An arginine in the N-terminal strand of Peptidase M55, from the Terrabacteria group, stood out at the binding site, offering both a backbone hydrogen bond and a salt bridge. The starting design, a 64-residue minibinder, paired its first strand with this target strand and laid two further strands against nearby helices. All structures and effects on binding were computed, not measured.

Target: MLRIVRRKPMTLKVYISVDMEGVSGVVHKDHTSRDGDDYQLARRLMTLEANAAIEGAFDARALEVVVNDSHGTMRNLIPELLDPRAQLITGSPKPLSMMQGIDNTFSAAICIGYHARAGTSGILDHTMSGRAVYDLRINGKSQGEFGLNSGIAGYFGVPMVMISGDSAATSQATDLVPDIVTAAVKEAVTRYSAKCLSPIMAQSLIKEQSKLGVESRELIAPIKYPTPTTLTLQFMNTAMAEIAEMIPGVERNNDVTVSYTSEDYLEAFKCIRALLIIAGTL

Starting binder: DEEFERILRYVLSQVAAVVAIMEEEGPDNPDIWEITYTDPNVEIRVIIQYDAAGRIVVRMRIRR

The two are predicted to dock like this:
């Protein structure tokens, strides 16, 4: 059966979450840490990749673009270098972290400079806190930041339409969101070394794939985790789990592992985020 | 195979008809066109619209 439908476009508002570890040329803590010797170079490269995604979204007829600085201190993007057509969410803390400011008014979400989950052969693999998290699971399946953030976007009915990062991160994104558009800007040789596209080529690819992702948004389903949703957090040490258990509703699963179950995915996410903040004091 | 080729040709003829309409209307028309074909073995979805540069963009997804 064939159908042809003609409709007016909805207001096209695009959300862009920008991390640093997945930026082409970034491979080390000296790039990603604010006090690192290579940080100033890395924050410039991060801003240029964000600009490429902004340009791709506007080429796809976006009317509004909101960018969230989603790395570490969340004050890395250089405001005077950022494409002036975007609004920037900068600084921390943020209750929704890497997805702060997203809601049901957005038509598409883009992830720039992402990395693979903890325990993956990829550049700078970790999930939320490399110091605290050995493994994080959603309903029994290991997930990274892309998986967590997909749940937040999907809570608001927003499809994750495009991701850039190393090939490990983009492969994991395709496993979760089969129709997502990807830009693999580097391929890990080790956790700390990669074959990278040049900055210009990475930016060109990101612009092209961001446009394609936004244009394809109606072919890409938002992620809906089954409810009740259980988030499981395996910590790096026992003290983190011992203190996490103090929080009402947190269940101890073993010496290093806790879980939290909720009918409301955002409630579960916020619980896990709070537990990781607490773990960071230990 | 021959059946899939016939289906694809049929869908592409509809894309061409939509493109002709869009070219008559011009790039200032923001409307989106969606073409869907579904049978037990095949799903084809096509989204057609102008981009910001005034070019017609066709996006197709095929389920095998």
């Amino acid at each position: 059966m064939l159908r042809i439908v003609r409709r007016k476009p909805m207001t096209l508002k695009v959300y862009i979450s920008v991390d640093m570890e997945g930026v082409s040329g970034v491979v080390h803590k000296d790039h990603t840490s604010r006090d690192g010797d290579d940080y100033q170079l890395a924050r410039r490269l991060m801003t240029l990749e964000a600009n490429a995604a902004i340009e791709g979204a506007f080429d796809a007829r976006a009317l509004e673009v909101v960018v969230n600085d989603s790395h570490g201190t969340m004050r890395n993007l250089i405001p005077e270098l950022l494409d002036p057509r975007a609004q920037l969410i900068t600084g921390s803390p943020k209750p929704l972290s890497m997805m702060q400011g997203i809601d049901n008014t957005f038509s598409a979400a883009i992830c720039i400079g992402y990395h693979a989950r903890a325990g993956t052969s990829g550049i700078l693999d970790h999930t939320m806190s490399g110091r605290a998290v050995y493994d994080l699971r959603i309903n029994g399946k290991s997930q990274g930041e892309f998986g967590l953030n997909s749940g937040i976007a999907g809570y608001f009915g927003v499809p994750m339409v495009m991701i850039s990062g190393d090939s490990a991160a983009t492969s994991q994104a395709t496993d979760l969101v089969p129709d997502i558009v990807t830009a693999a800007v580097k391929e890990a040789v080790t956790r700390y070394s990669a074959k990278c596209l040049s900055p210009i080529m990475a930016q060109s690819l990101i612009k092209e794939q961001s446009k394609l992702g936004v244009e394809s948004r109606e072919l890409i389903a938002p992620i809906k985790y089954p409810t009740p949703t259980t988030l499981t957090l395996q910590f790096m040490n026992t003290a983190m789990a011992e203190i996490a258990e103090m929080i009402p509703g947190v269940e101890r699963n073993n010496d290093v592992t806790v879980s939290y179950t909720s009918e409301d995915y955002l409630e579960a996410f916020k619980c896990i985020r709070a537990l990781l903040i607490i773990a960071g004091t230990l | 195979d021959e059946e899939f080729e016939r289906i694809l040709r049929y869908v592409l003829s509809q894309v061409a008809a939509v493109v002709a309409i869009m070219e008559e209307e011009g790039p200032d028309n923001p409307d989106i066109w969606e073409i869907t074909y579904t049978d037990p073995n095949v799903e084809i979805r096509v989204i057609i619209q102008y981009d910001a540069a005034g070019r017609i963009v066709v996006r197709m997804r095929i389920r095998r």

## Mutant 1

T to E at position 36 was predicted to be tolerated. This first-strand residue kept its backbone hydrogen bond to target R3 and added a salt bridge with it. The charge pair brought no evident benefit, and the starting design remained the parent sequence.

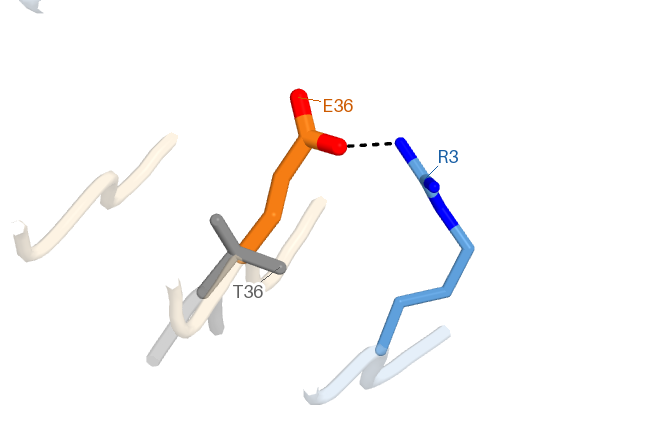
T to E at position 36 beside target R3, with the old side chain gray, the new one orange and the target blue. Throughout, dashed lines are the polar contacts of just the one model drawn; the description keeps to bonds found in a majority of the models.

## Mutant 2

P to Q at position 27 with D to W at position 51 left predicted binding about unchanged. Loop residue 27 lost a marginal contact with target R61. In the second strand, tryptophan traded a salt bridge with target K211 and a hydrogen bond for packing against target A60, R61 and E215. Neither substitution was kept.

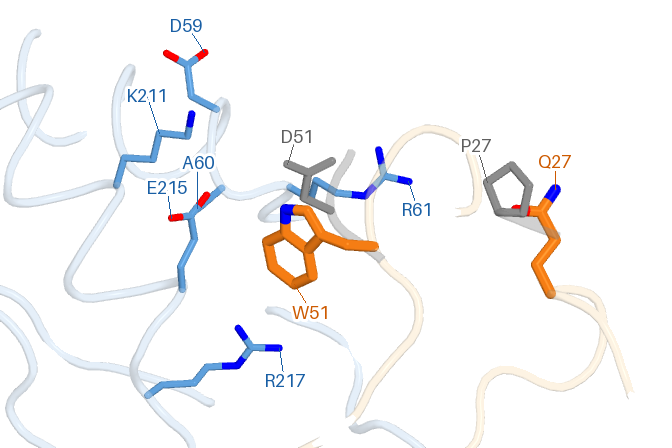
P to Q at position 27 and D to W at position 51, with target A60, R61, K211 and E215.

## Mutant 3

E to D at position 25 was neutral in the model and was not adopted. The shorter acid still reached from the binder's helix to target R6, preserving the salt bridge.

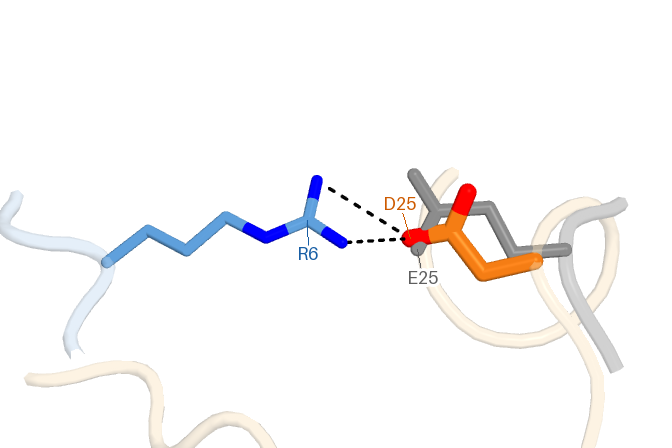
E to D at position 25 beside target R6.

## Mutant 4

E to D at position 34 and R to Q at position 61 were together predicted to be tolerated. In the first strand, D34 retained the backbone bond to target V5 and the salt bridge with target R7. In the third, binder Q61 gave up the arginine's bridge to target D179. The parent sequence stood.

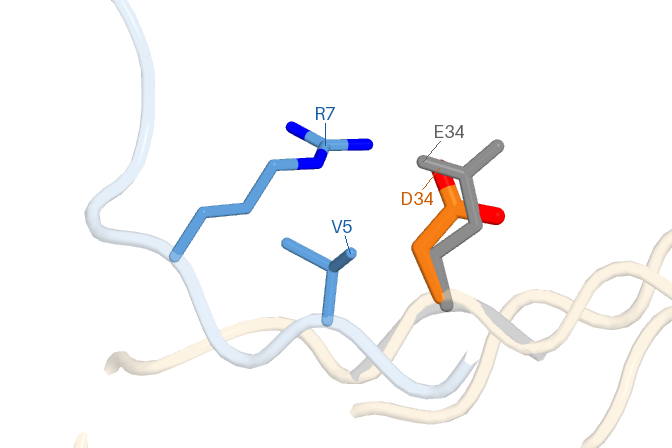
E to D at position 34 near target V5 and R7, with the old binder overlaid on the new pose.

## Mutant 5

With Q to Y at position 14 and A to K at position 52, the design was about as likely to bind, by the model. The helix tyrosine lay against target L2 and I4, as glutamine had. The loop lysine touched target R61 but lost alanine's backbone bond to target D59. Both were set aside.

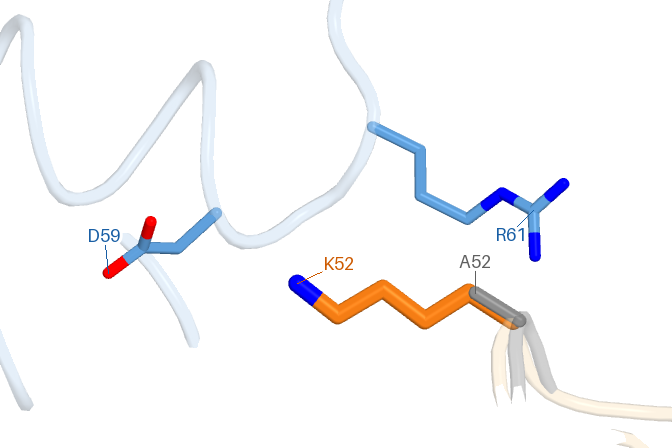
A to K at position 52 near target D59 and R61, with the old binder overlaid on the new pose.

## Mutant 6

P to E at position 30 with T to S at position 36 made little predicted difference and was not retained. Binder E30, in a loop, still rested on target P9. Serine kept the bond to target R3, which runs between backbones and needs no particular side chain.

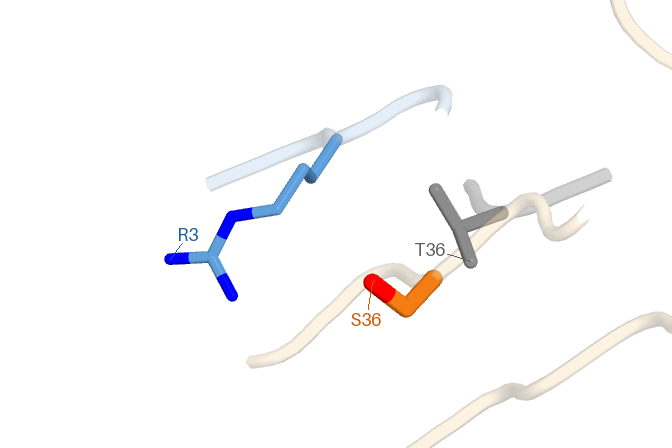
T to S at position 36 beside target R3.

## Mutant 7

T to N at position 36 plus Y to R at position 50 was predicted to be tolerated. Asparagine preserved the pairing with target R3, whereas second-strand residue 50 lost its backbone hydrogen bond to target R61. The parent sequence was unchanged.

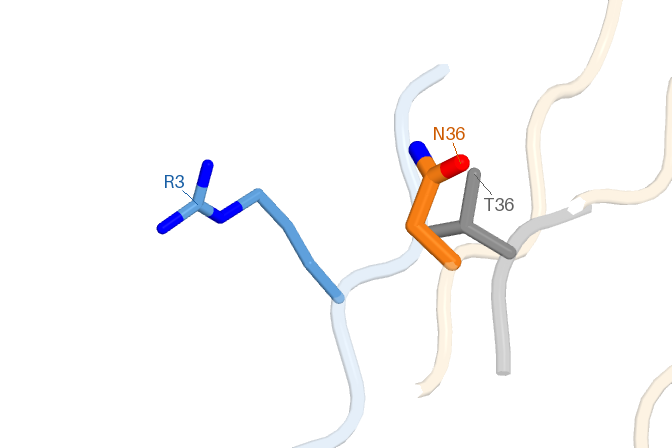
T to N at position 36 beside target R3.

## Mutant 8

P to E at position 30 with T to F at position 36 was predicted to be advantageous, and this mutant became the parent sequence. Binder E30 added a salt bridge with target R61, and F36 packed against target R3 while keeping the backbone bond. Binder D31 also gained a bridge to target K8.

Mutant 6 differed only in having serine at position 36, so phenylalanine mattered in this background, perhaps because a flat ring can lie along an arginine side chain.

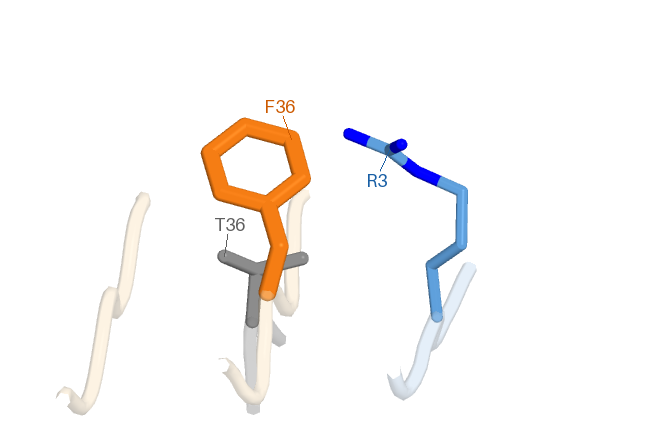
T to F at position 36 beside target R3.

## Mutant 9

E to W at position 34 made the design less likely to bind, by the model, and was discarded. Tryptophan kept the backbone bond and added packing with target V5, R7 and L219. However, binder P27 and E30 lost their polar links to target R61, suggesting that the bulky ring disturbed the neighbouring loop's fit.

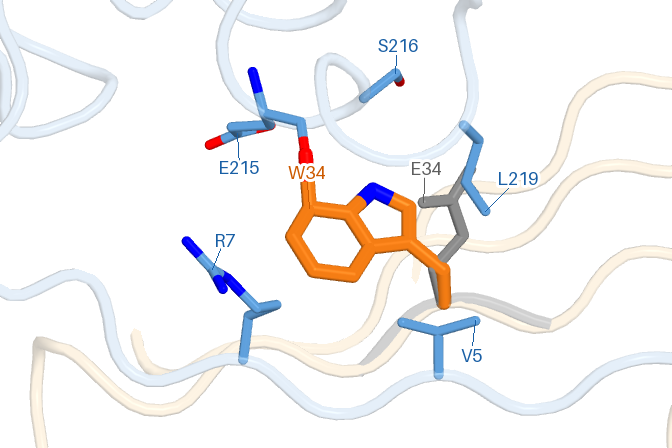
E to W at position 34 near target V5, R7 and L219, with the old binder overlaid on the new pose.

## Mutant 10

E to D at position 34 was predicted to be strongly advantageous and was carried forward. In the parent sequence, E34 held only its backbone bond to target V5. Aspartate restored the salt bridge with target R7, despite lying near the like-charged target E218.

The same substitution had brought no gain in mutant 4, possibly because glutamate already made that bridge in the starting design, or because the accompanying substitution masked a benefit.

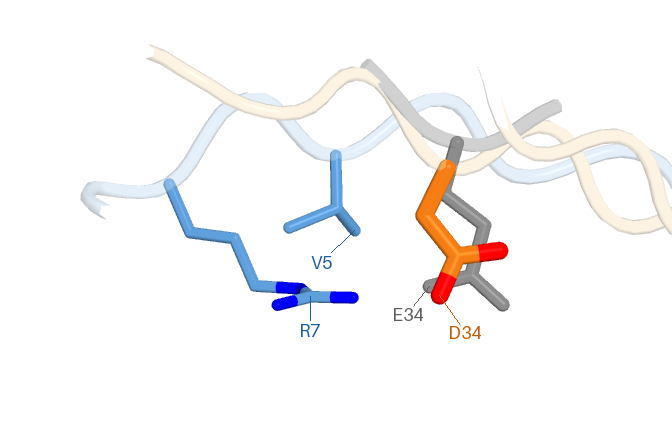
E to D at position 34 beside target V5 and R7.

## Mutant 11

Y to Q at position 37 with R to K at position 45 was predicted to be severely damaging. First-strand Q37 still touched target L2, though without an aromatic ring. Second-strand K45 stayed against target L219 but lost arginine's packing on target E218 and its hydrogen bond to that residue's backbone. Either substitution could have been responsible, and neither was kept.

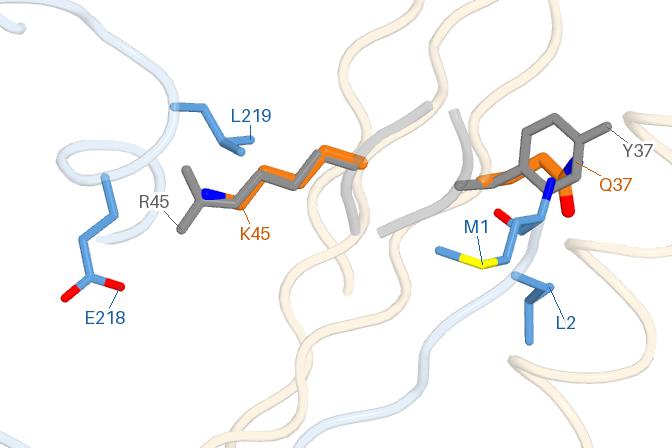
Y to Q at position 37 and R to K at position 45, with target M1, L2, E218 and L219.

## Mutant 12

Q to I at position 14 left the design far less likely to bind, by the model, and was rejected. Both side chains packed against target L2 and I4, so the contacts did not explain the drop.

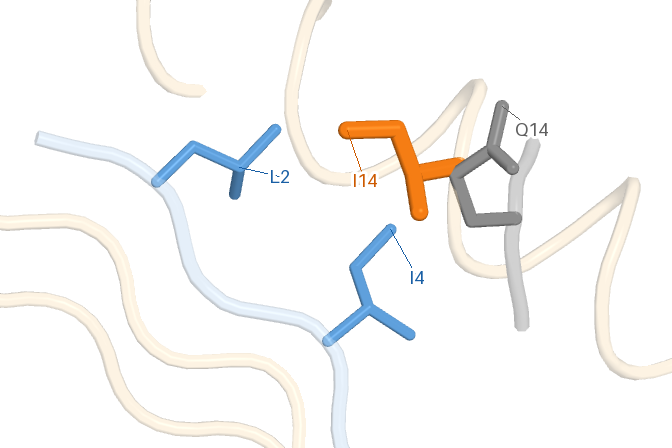
Q to I at position 14 beside target L2 and I4.

## Mutant 13

Y to F at position 10 with F to S at position 36 was predicted to be highly damaging and was dropped. Helix residue 10 still met target L2 without its hydroxyl, and S36 still paired with target R3. Contacts with target M1 and K211 were reduced elsewhere, but no clear cause emerged.

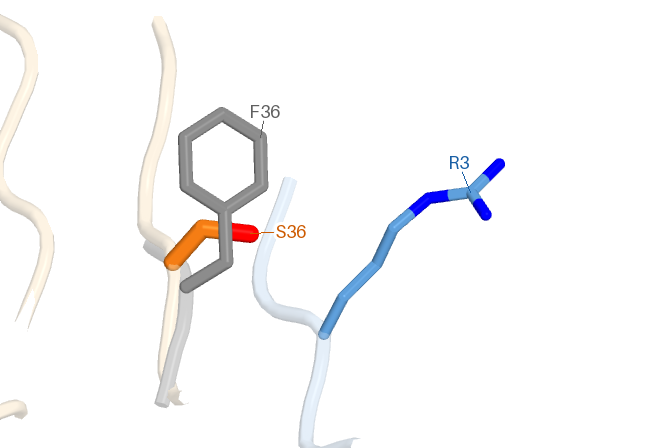
F to S at position 36 beside target R3.

## Mutant 14

F to Y at position 36 and R to K at position 45 made binding much less likely in the model, so the parent sequence stood. Tyrosine kept the backbone bond to target R3. Lysine this time retained the hydrogen bond to target E218 but again lost the packing there. Arginine's broader head group may have fitted better, although lysine was never tested alone.

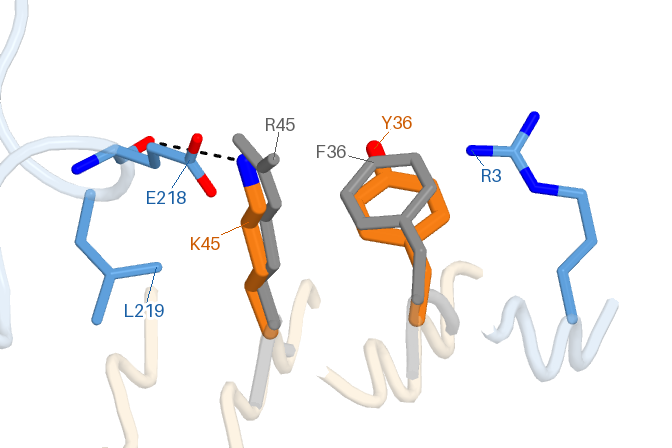
F to Y at position 36 and R to K at position 45, with target R3, E218 and L219.

## Mutant 15

F to S at position 36 with R to V at position 59 was predicted to be advantageous, giving a new parent sequence. Serine kept the bond to target R3, against which the parent's phenylalanine had no longer packed. In the third strand, R59 had formed a salt bridge with target E215 but sat near the positive target K211. Valine instead packed against target E215 and L219, and binder R45 gained a bridge to target E218.

Reduced repulsion and a nonpolar contact may have helped, but neither substitution was isolated.

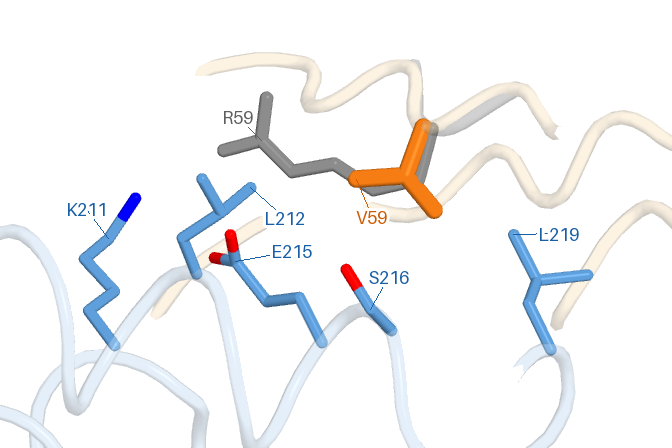
R to V at position 59 among target K211, L212, E215 and L219.

## Mutant 16

Y to M at position 37 with D to E at position 51 was predicted to be very damaging and was not adopted. Methionine touched target M1 as well as L2, and E51 kept the salt bridge with target K211. Elsewhere, binder R45 lost its bridge to target E218, and binder P27 its bond to target R61. As in mutant 11, removing Y37 coincided with a large decline, without proof of cause.

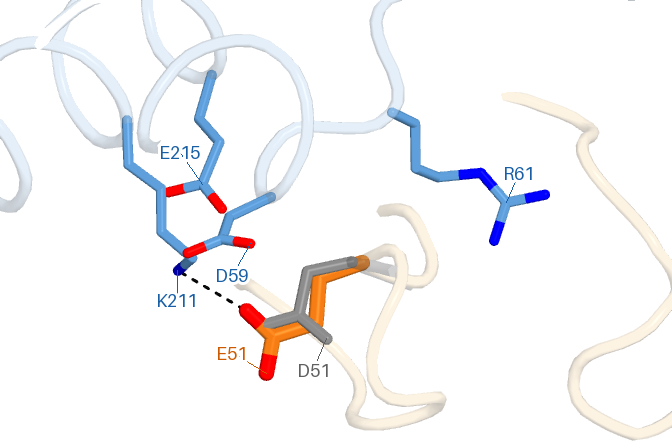
D to E at position 51 near target D59, R61, K211 and E215.

## Final design and target preferences

Mutant 15 was the best design, far more likely to bind than the start, by the model, and its interface was predicted with confidence. It carried P to E at position 30, E to D at position 34, T to S at position 36 and R to V at position 59.

Final binder: DEEFERILRYVLSQVAAVVAIMEEEGPDNEDIWDISYTDPNVEIRVIIQYDAAGRIVVVMRIRR

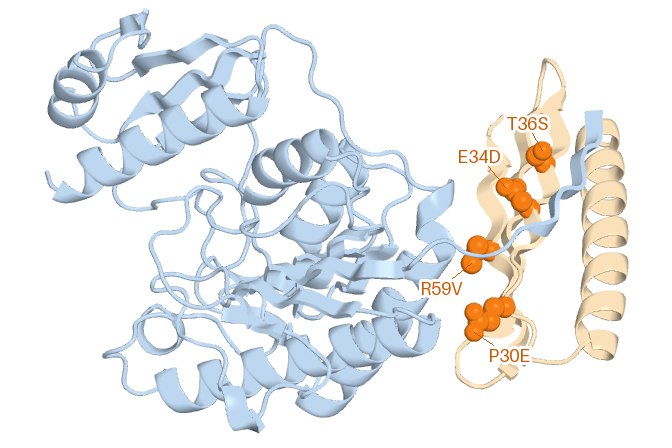
The final complex, with the target pale blue, the binder pale orange and side chains that differ from the start as orange spheres.

The predictions favored a binder strand whose positions 32, 34, 36 and 38 paired through the backbone with target R7, V5, R3 and M1. Acids complemented this arginine-rich edge, with binder positions 25 and 31 facing target R6 and aspartate at 34 facing target R7. Position 36 accepted varied side chains, depending on background. Binder Y10, Q14, W33, I35 and Y37 covered the nonpolar target L2 and I4. Against the target helix bearing E215, E218 and L219, the favored design placed arginine at 45 and a small nonpolar residue at 59.

The predictions argued against tryptophan at 34 and isoleucine at 14. Less certainly, because these came only in paired substitutions, they disfavored lysine at 45 and replacing the tyrosines at 10 and 37.